The target is the IIA component of a glucose-subfamily phosphotransferase system (PTS) from Solobacterium. The site is a mostly hydrophobic patch, built from helices, strands and loops and bordered by polar groups. The starting design is a helical minibinder of 93 residues.

Target sequence: MFLFHKKSMIYSPCDGTFKPLSEVKDEVFSKELMGKGFAVVPINGDIHSPVDGKVTMVFPTKHAIGITDRNNIEYILHIGIDTVQLKGAGFNVCVQEGDSVKAGDLLVNCDLAILKQAGYQTDVLVIVTNHKDVRIKQAGNLKVKEEIAYCENI

Starting binder: SSSSSSIIKKDLIPFMKILLRRAKRLIKDYKNADDSEDVKKLADQLERLIKRIAKIIDGDDDDDDDDMDIDEVNAMYKALIRQVLAFLKKARQ

The two are predicted to dock like this:
């Protein structure tokens, strides 16, 4: 039995600017009701997997994706705030439930103009739903696949 | 329209299931950290709400969840959010 996986690394899902979860304009996320994590304010609509894992859920409105890594850490990738109301408009999902993904794989092409013109915040959220020891490594301007955070004490 | 409401309802139920699991964990995390009577009362109220919602959405999965009205699902979601926030406000002081 291998016990060599003591961290779960988390990478930026997009090119953009780091935002602490506490600054997100939705109390469900900013008060950590869904879990610890972070946001990135994207500069383009290419949204990538923040982790290595398996896609366990593609939400019917396509604004959110669930991923579970090999350490059984569960993640929600949530694109925008209140974007369930778009009912899938502007979201082109590139994966399906059951797919294995690596950090940096394209998951969703999102038309940011649709979100912005409709008045939605475009924050891309990475939420860890079943683990509390989440550490932020860096902030500022981010590129896809930069190491942003990790889960420890797994 | 009914078909548009159906897709939002289908989105909301799995999100609520995650929130229910999170709420149970939040209660456990704060249960032994605060002896306040107010926190204990809010935790008890939240636990009862969690159990009631879970029976409606997670109970027998052979039940046809498509029969639930979107207004009823949304009301449960809003009640759950409200009660989790009230609990956390007191527990975190």
């Amino acid at each position: 039995m291998f016990l060599f996986h003591k961290k779960s690394m988390i990478y930026s899902p997009c090119d953009g600017t780091f935002k602490p979860l506490s600054e997100v304009k939705d109390e469900v996320f900013s008060k950590e009701l869904m879990g610890k994590g972070f946001a990135v304010v994207p500069i383009n609509g290419d949204i990538h997997s923040p982790v290595d894992g398996k896609v366990t859920m593609v939400f019917p409105t396509k604004h959110a994706i669930g991923i579970t890594d090999r350490n059984n850490i569960e993640y929600i990738l949530h694109i925008g705030i209140d974007t369930v109301q778009l009912k899938g408009a502007g979201f082109n999902v590139c994966v399906q439930e059951g797919d294995s993904v690596k950090a940096g794989d394209l998951l969703v092409n999102c038309d940011l103009a649709i979100l912005k013109q409709a008045g939605y915040q475009t924050d891309v959220l990475v939420i860890v739903t079943n683990h509390k020891d989440v550490r932020i490594k860096q902030a500022g301007n981010l590129k896809v696949k930069e190491e942003i955070a990790y889960c420890e004490n797994i | 329209s009914s078909s548009s409401s159906s897709i939002i309802k289908k989105d909301l139920i799995p999100f609520m299931k995650i929130l229910l699991r999170r709420a149970k964990r939040l209660i456990k995390d704060y249960k032994n950290a605060d002896d306040s009577e107010d926190v204990k009362k809010l935790a008890d109220q939240l636990e009862r709400l969690i159990k009631r919602i879970a029976k409606i959405i997670d109970g027998d999965d052979d039940d046809d969840d498509d029969d639930m009205d979107i207004d009823e699902v949304n009301a449960m979601y809003k009640a759950l959010i409200r009660q989790v926030l009230a609990f956390l406000k007191k527990a975190r002081q």

Every structure here is computed, and every verdict on binding is a prediction rather than a measurement. The binder's first helix runs across the site, from target P60, T61 and K87, past F59, to the loop carrying L33 and M34. Its third helix lies against target V28, K31 and L33.

What does D29I do in the binder's first helix?

Result: The variant comes out about level with the starting design in the prediction, and is not kept. Neither aspartate nor isoleucine holds a lasting contact with the target, which probably explains why removing the charge matters so little. Nearby, binder R25 loses touch with target N130.

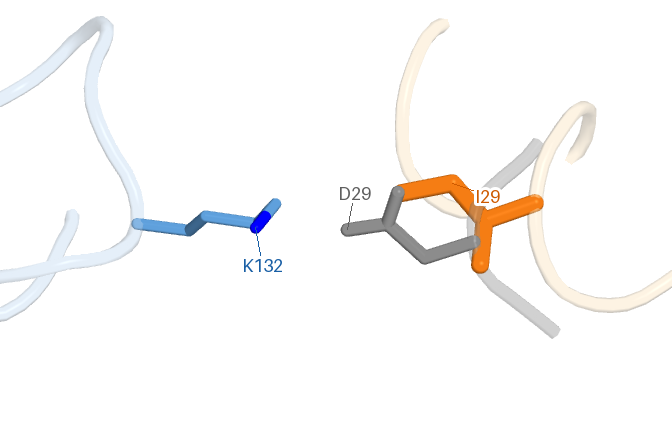
D29I near target K132, with the old side chain in gray, the new one in orange and the target in blue. Throughout, dashed lines are the polar contacts of just the one model drawn; only those that persist from model to model count as bonds in the text.

How does D11M, earlier in the same helix, fare?

Result: It underperforms the starting design in silico, so D11 stays. The aspartate hydrogen-bonds to target T61, through both its backbone and side chain, and to H63. Methionine lies against target F59, H63 and V84 but makes none of those bonds, suggesting that hydrophobic contact is a poor substitute here.

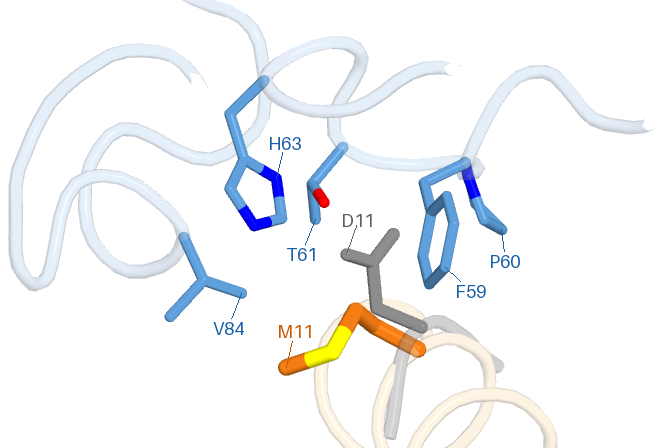
D11M among target F59, P60, T61, H63 and V84.

What happens when R22K exchanges one positive side chain for another?

Result: The prediction puts this variant far behind, and it is dropped. From the first helix, arginine hydrogen-bonds to the backbone of target E32, L33 and M34. Lysine still touches that loop but bonds to the backbone of target T129 instead, and binder F15 loses contact with target V28 and F29. Lysine's single amino group probably cannot span the loop as arginine's broad guanidinium does.

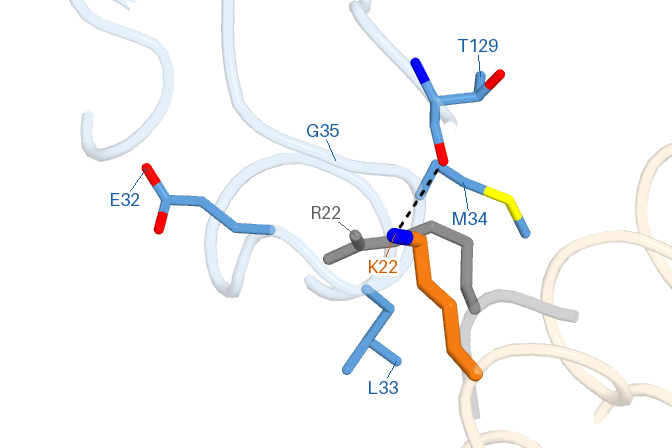
R22K beside target E32, L33, M34, G35 and T129.

What about F15V, in the middle of the interface?

Result: There is little change in silico, and F15 is retained. Its ring touches target V28, F29, M34 and F59, while valine reaches only M34 and F59. New hydrogen bonds from binder R21 and R22 to target T129 may offset the shorter reach.

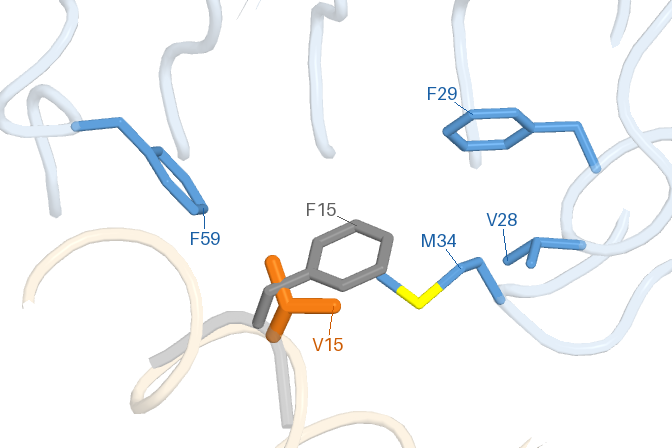
F15V with target V28, F29, M34 and F59.

How does the charge reversal D11K turn out?

Result: It underperforms by a wide margin in silico and is discarded. The variant cannot be placed reliably on the target, so its contacts are unknown. A long, positive lysine plausibly cannot reproduce aspartate's close hydrogen bonding to target T61.

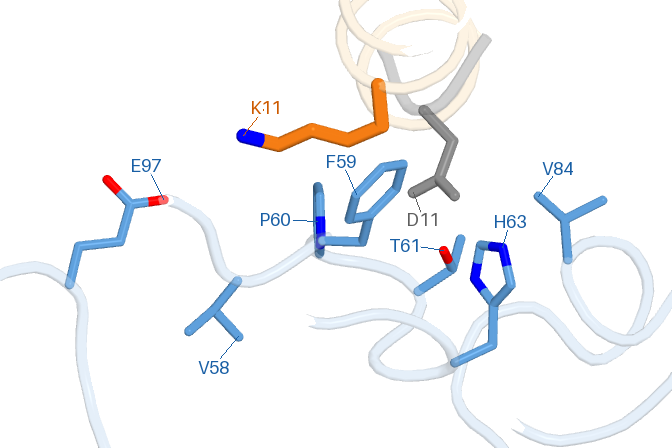
D11K near target F59, P60, T61, H63 and V84.

What follows from I7L, near the start of the first helix?

Result: The prediction is roughly a tie, so I7 remains. Both isomers rest against target P60 and T61. Leucine also reaches target K87, with no evident benefit.

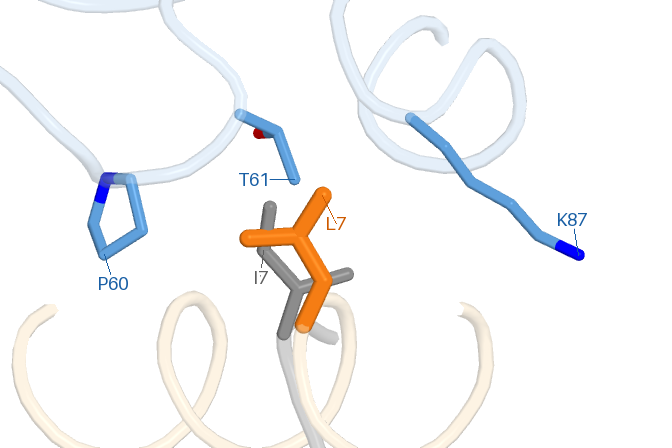
I7L alongside target P60, T61 and K87.

What is the effect of F15E?

Result: This variant comes out far behind in the prediction and is set aside. Glutamate keeps contact with target F59 and hydrogen-bonds to H78, but gives up V28, F29 and M34. Binder S4 and I7 also lose their contacts. Since valine is tolerated here, the likely cost is burying a charge in a hydrophobic patch.

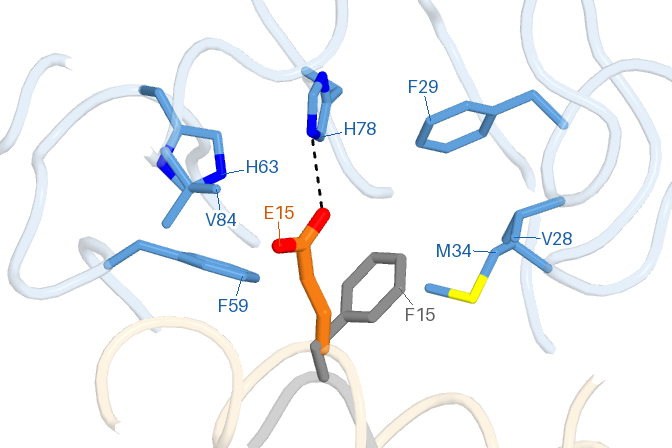
F15E amid target V28, F29, M34, F59 and H78.

Over on the third helix, what does I81V do?

Result: It outperforms the starting design in silico and becomes the best design so far. Isoleucine touches target V28 and L33, whereas valine, one carbon smaller, touches only V28. The helix may settle more comfortably, but the contacts alone do not explain the gain.

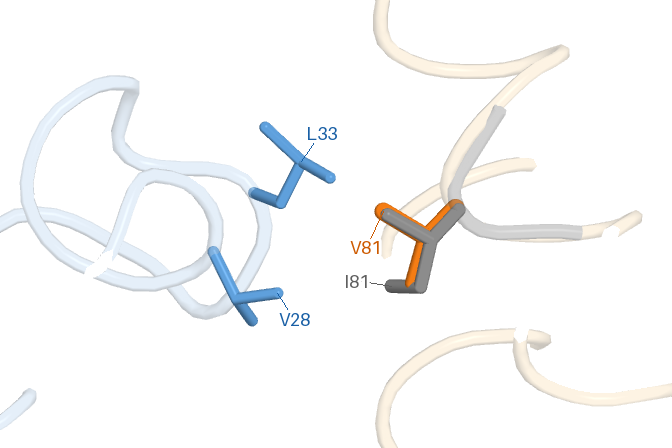
I81V next to target V28 and L33.

With V81 carried forward, how does L19H in the first helix fare?

Result: It falls far behind the best design so far in the prediction, and L19 stays. Leucine nestles against target L33 and M34, while the histidine variant yields no trustworthy bound arrangement. A polar ring is presumably a poor partner for those greasy side chains.

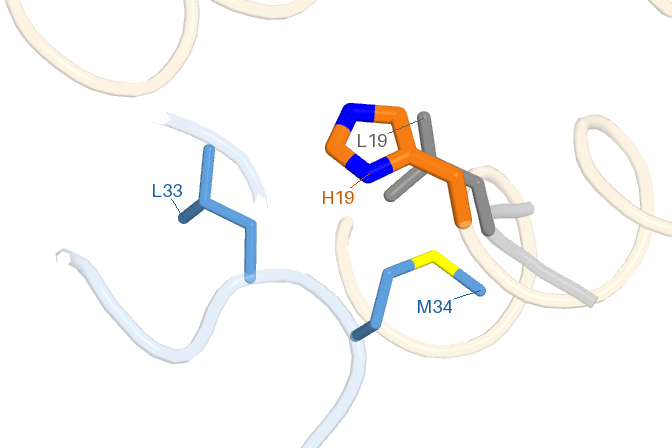
L19H facing target L33 and M34.

What happens with D11S?

Result: Serine comes out ahead in the prediction, joining V81 in the best design so far. It keeps the hydrogen bonds to the backbone and side chain of target T61, while giving up aspartate's bond to H63 and contacts with F59, P60 and V84. Binder I8 also gains contact with target Q85. Taken with methionine and lysine, this suggests that the position needs a short hydrogen-bonding partner for T61 and can do without a negative charge.

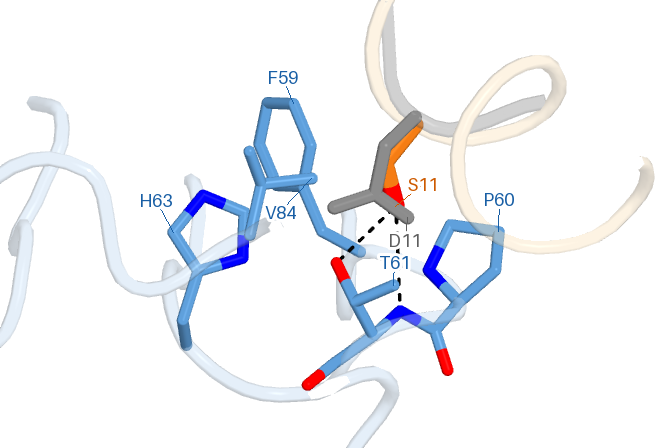
D11S with target F59, P60, T61, H63 and V84.

How does the replacement I7A affect this design?

Result: It performs about the same in silico and is not adopted. Isoleucine now contacts target P60, T61 and K87, whereas alanine only grazes P60 and T61. Binder R22 also loses its bond to the backbone of target M34. Bulk at position 7 appears to contribute little.

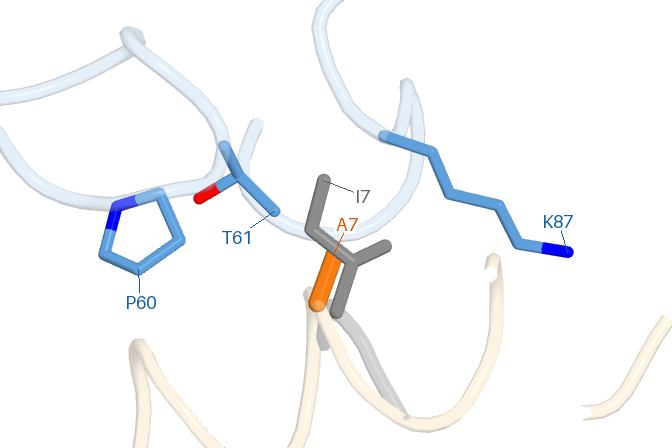
I7A near target P60, T61 and K87.

And its neighbor, I8V?

Result: The prediction hardly moves, leaving I8 in place. Valine keeps the contact with target K87 but loses Q85, so touching Q85 seems dispensable.

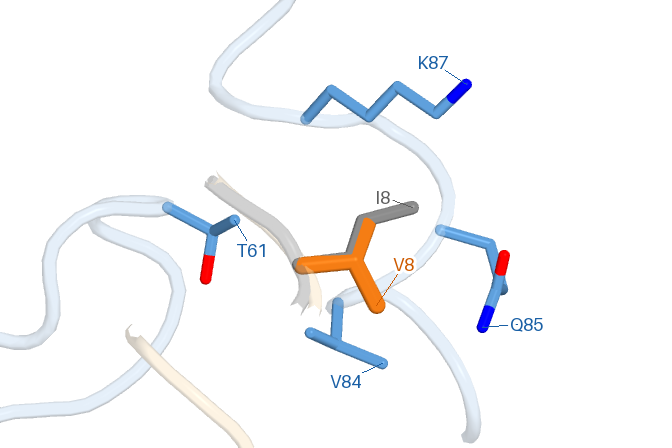
I8V beside target T61, V84, Q85 and K87.

What does F15V do now that the binder has S11 and V81?

Result: Again it draws roughly level in silico, and F15 stays. Valine holds on to target M34 and F59 and loses V28 and F29. Elsewhere, binder S4 and R21 gain hydrogen bonds to target K87 and T129 respectively, while binder R92 loses its bond to target K31. These shifts may balance out.

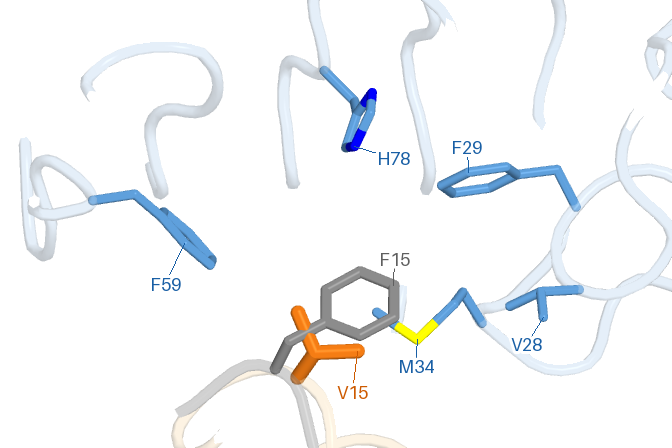
F15V among target V28, F29, M34, F59 and H78.

How does an aromatic replacement, R22Y, compare?

Result: Tyrosine underperforms the best design so far in silico and is not kept. It leans on target L33, but arginine's backbone hydrogen bonds are gone, as are the contacts with target M34, G35 and T129. As with lysine, losing the bonds to this loop is the likely cause.

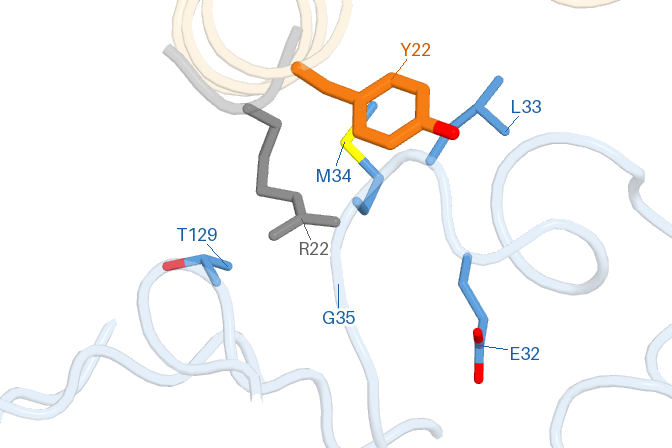
R22Y alongside target E32, L33, M34, G35 and T129.

What comes of K89Y on the third helix?

Result: The predicted outcome is essentially unchanged, and K89 remains. Neither side chain engages the target consistently, which fits the lack of effect.

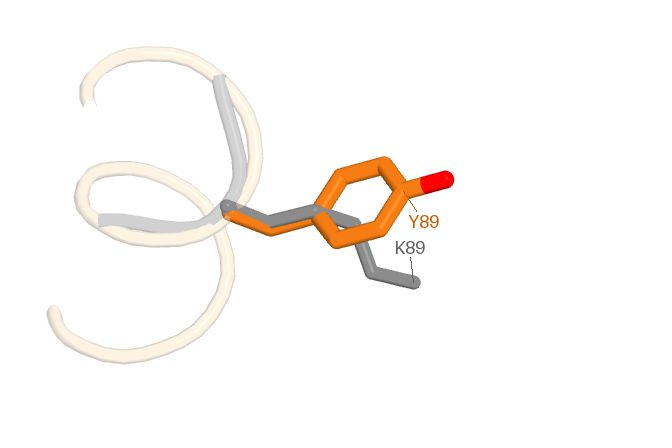
K89Y, with no target residue near enough to be shown.

The best design overall carries D11S and I81V, and it outperforms the starting design in silico with a confidently predicted interface.

Final binder: SSSSSSIIKKSLIPFMKILLRRAKRLIKDYKNADDSEDVKKLADQLERLIKRIAKIIDGDDDDDDDDMDIDEVNAMYKALVRQVLAFLKKARQ

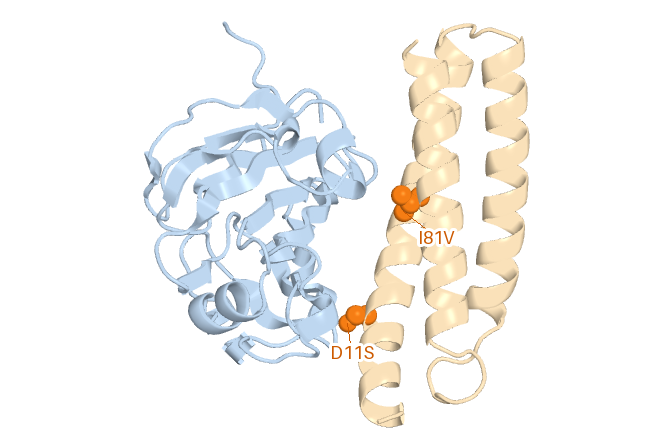
The final complex, with the target in pale blue, the binder in pale orange and the D11S and I81V side chains as orange spheres.

For this target, the predictions favor a hydrophobic center with hydrogen bonds on either side, carried mainly by the binder's first helix. On one side, position 11 does best with a short polar residue that bonds to target T61: serine leads aspartate, and the longer methionine and lysine are best avoided. On the other, position 22 favors arginine, which bonds to the backbone of target E32 through M34 as neither lysine nor tyrosine does.

Between them, the predictions favor leucine at 19 against target L33 and M34, and phenylalanine or valine at 15 against target M34 and F59. Histidine at 19 and glutamate at 15 carry large predicted penalties. On the third helix, valine is preferred to isoleucine at 81, beside target V28. Binder P14, I18, V84, L85 and L88 complete the modelled hydrophobic face but remain untested, while the replacements tried at 7, 8, 29 and 89 make little predicted difference.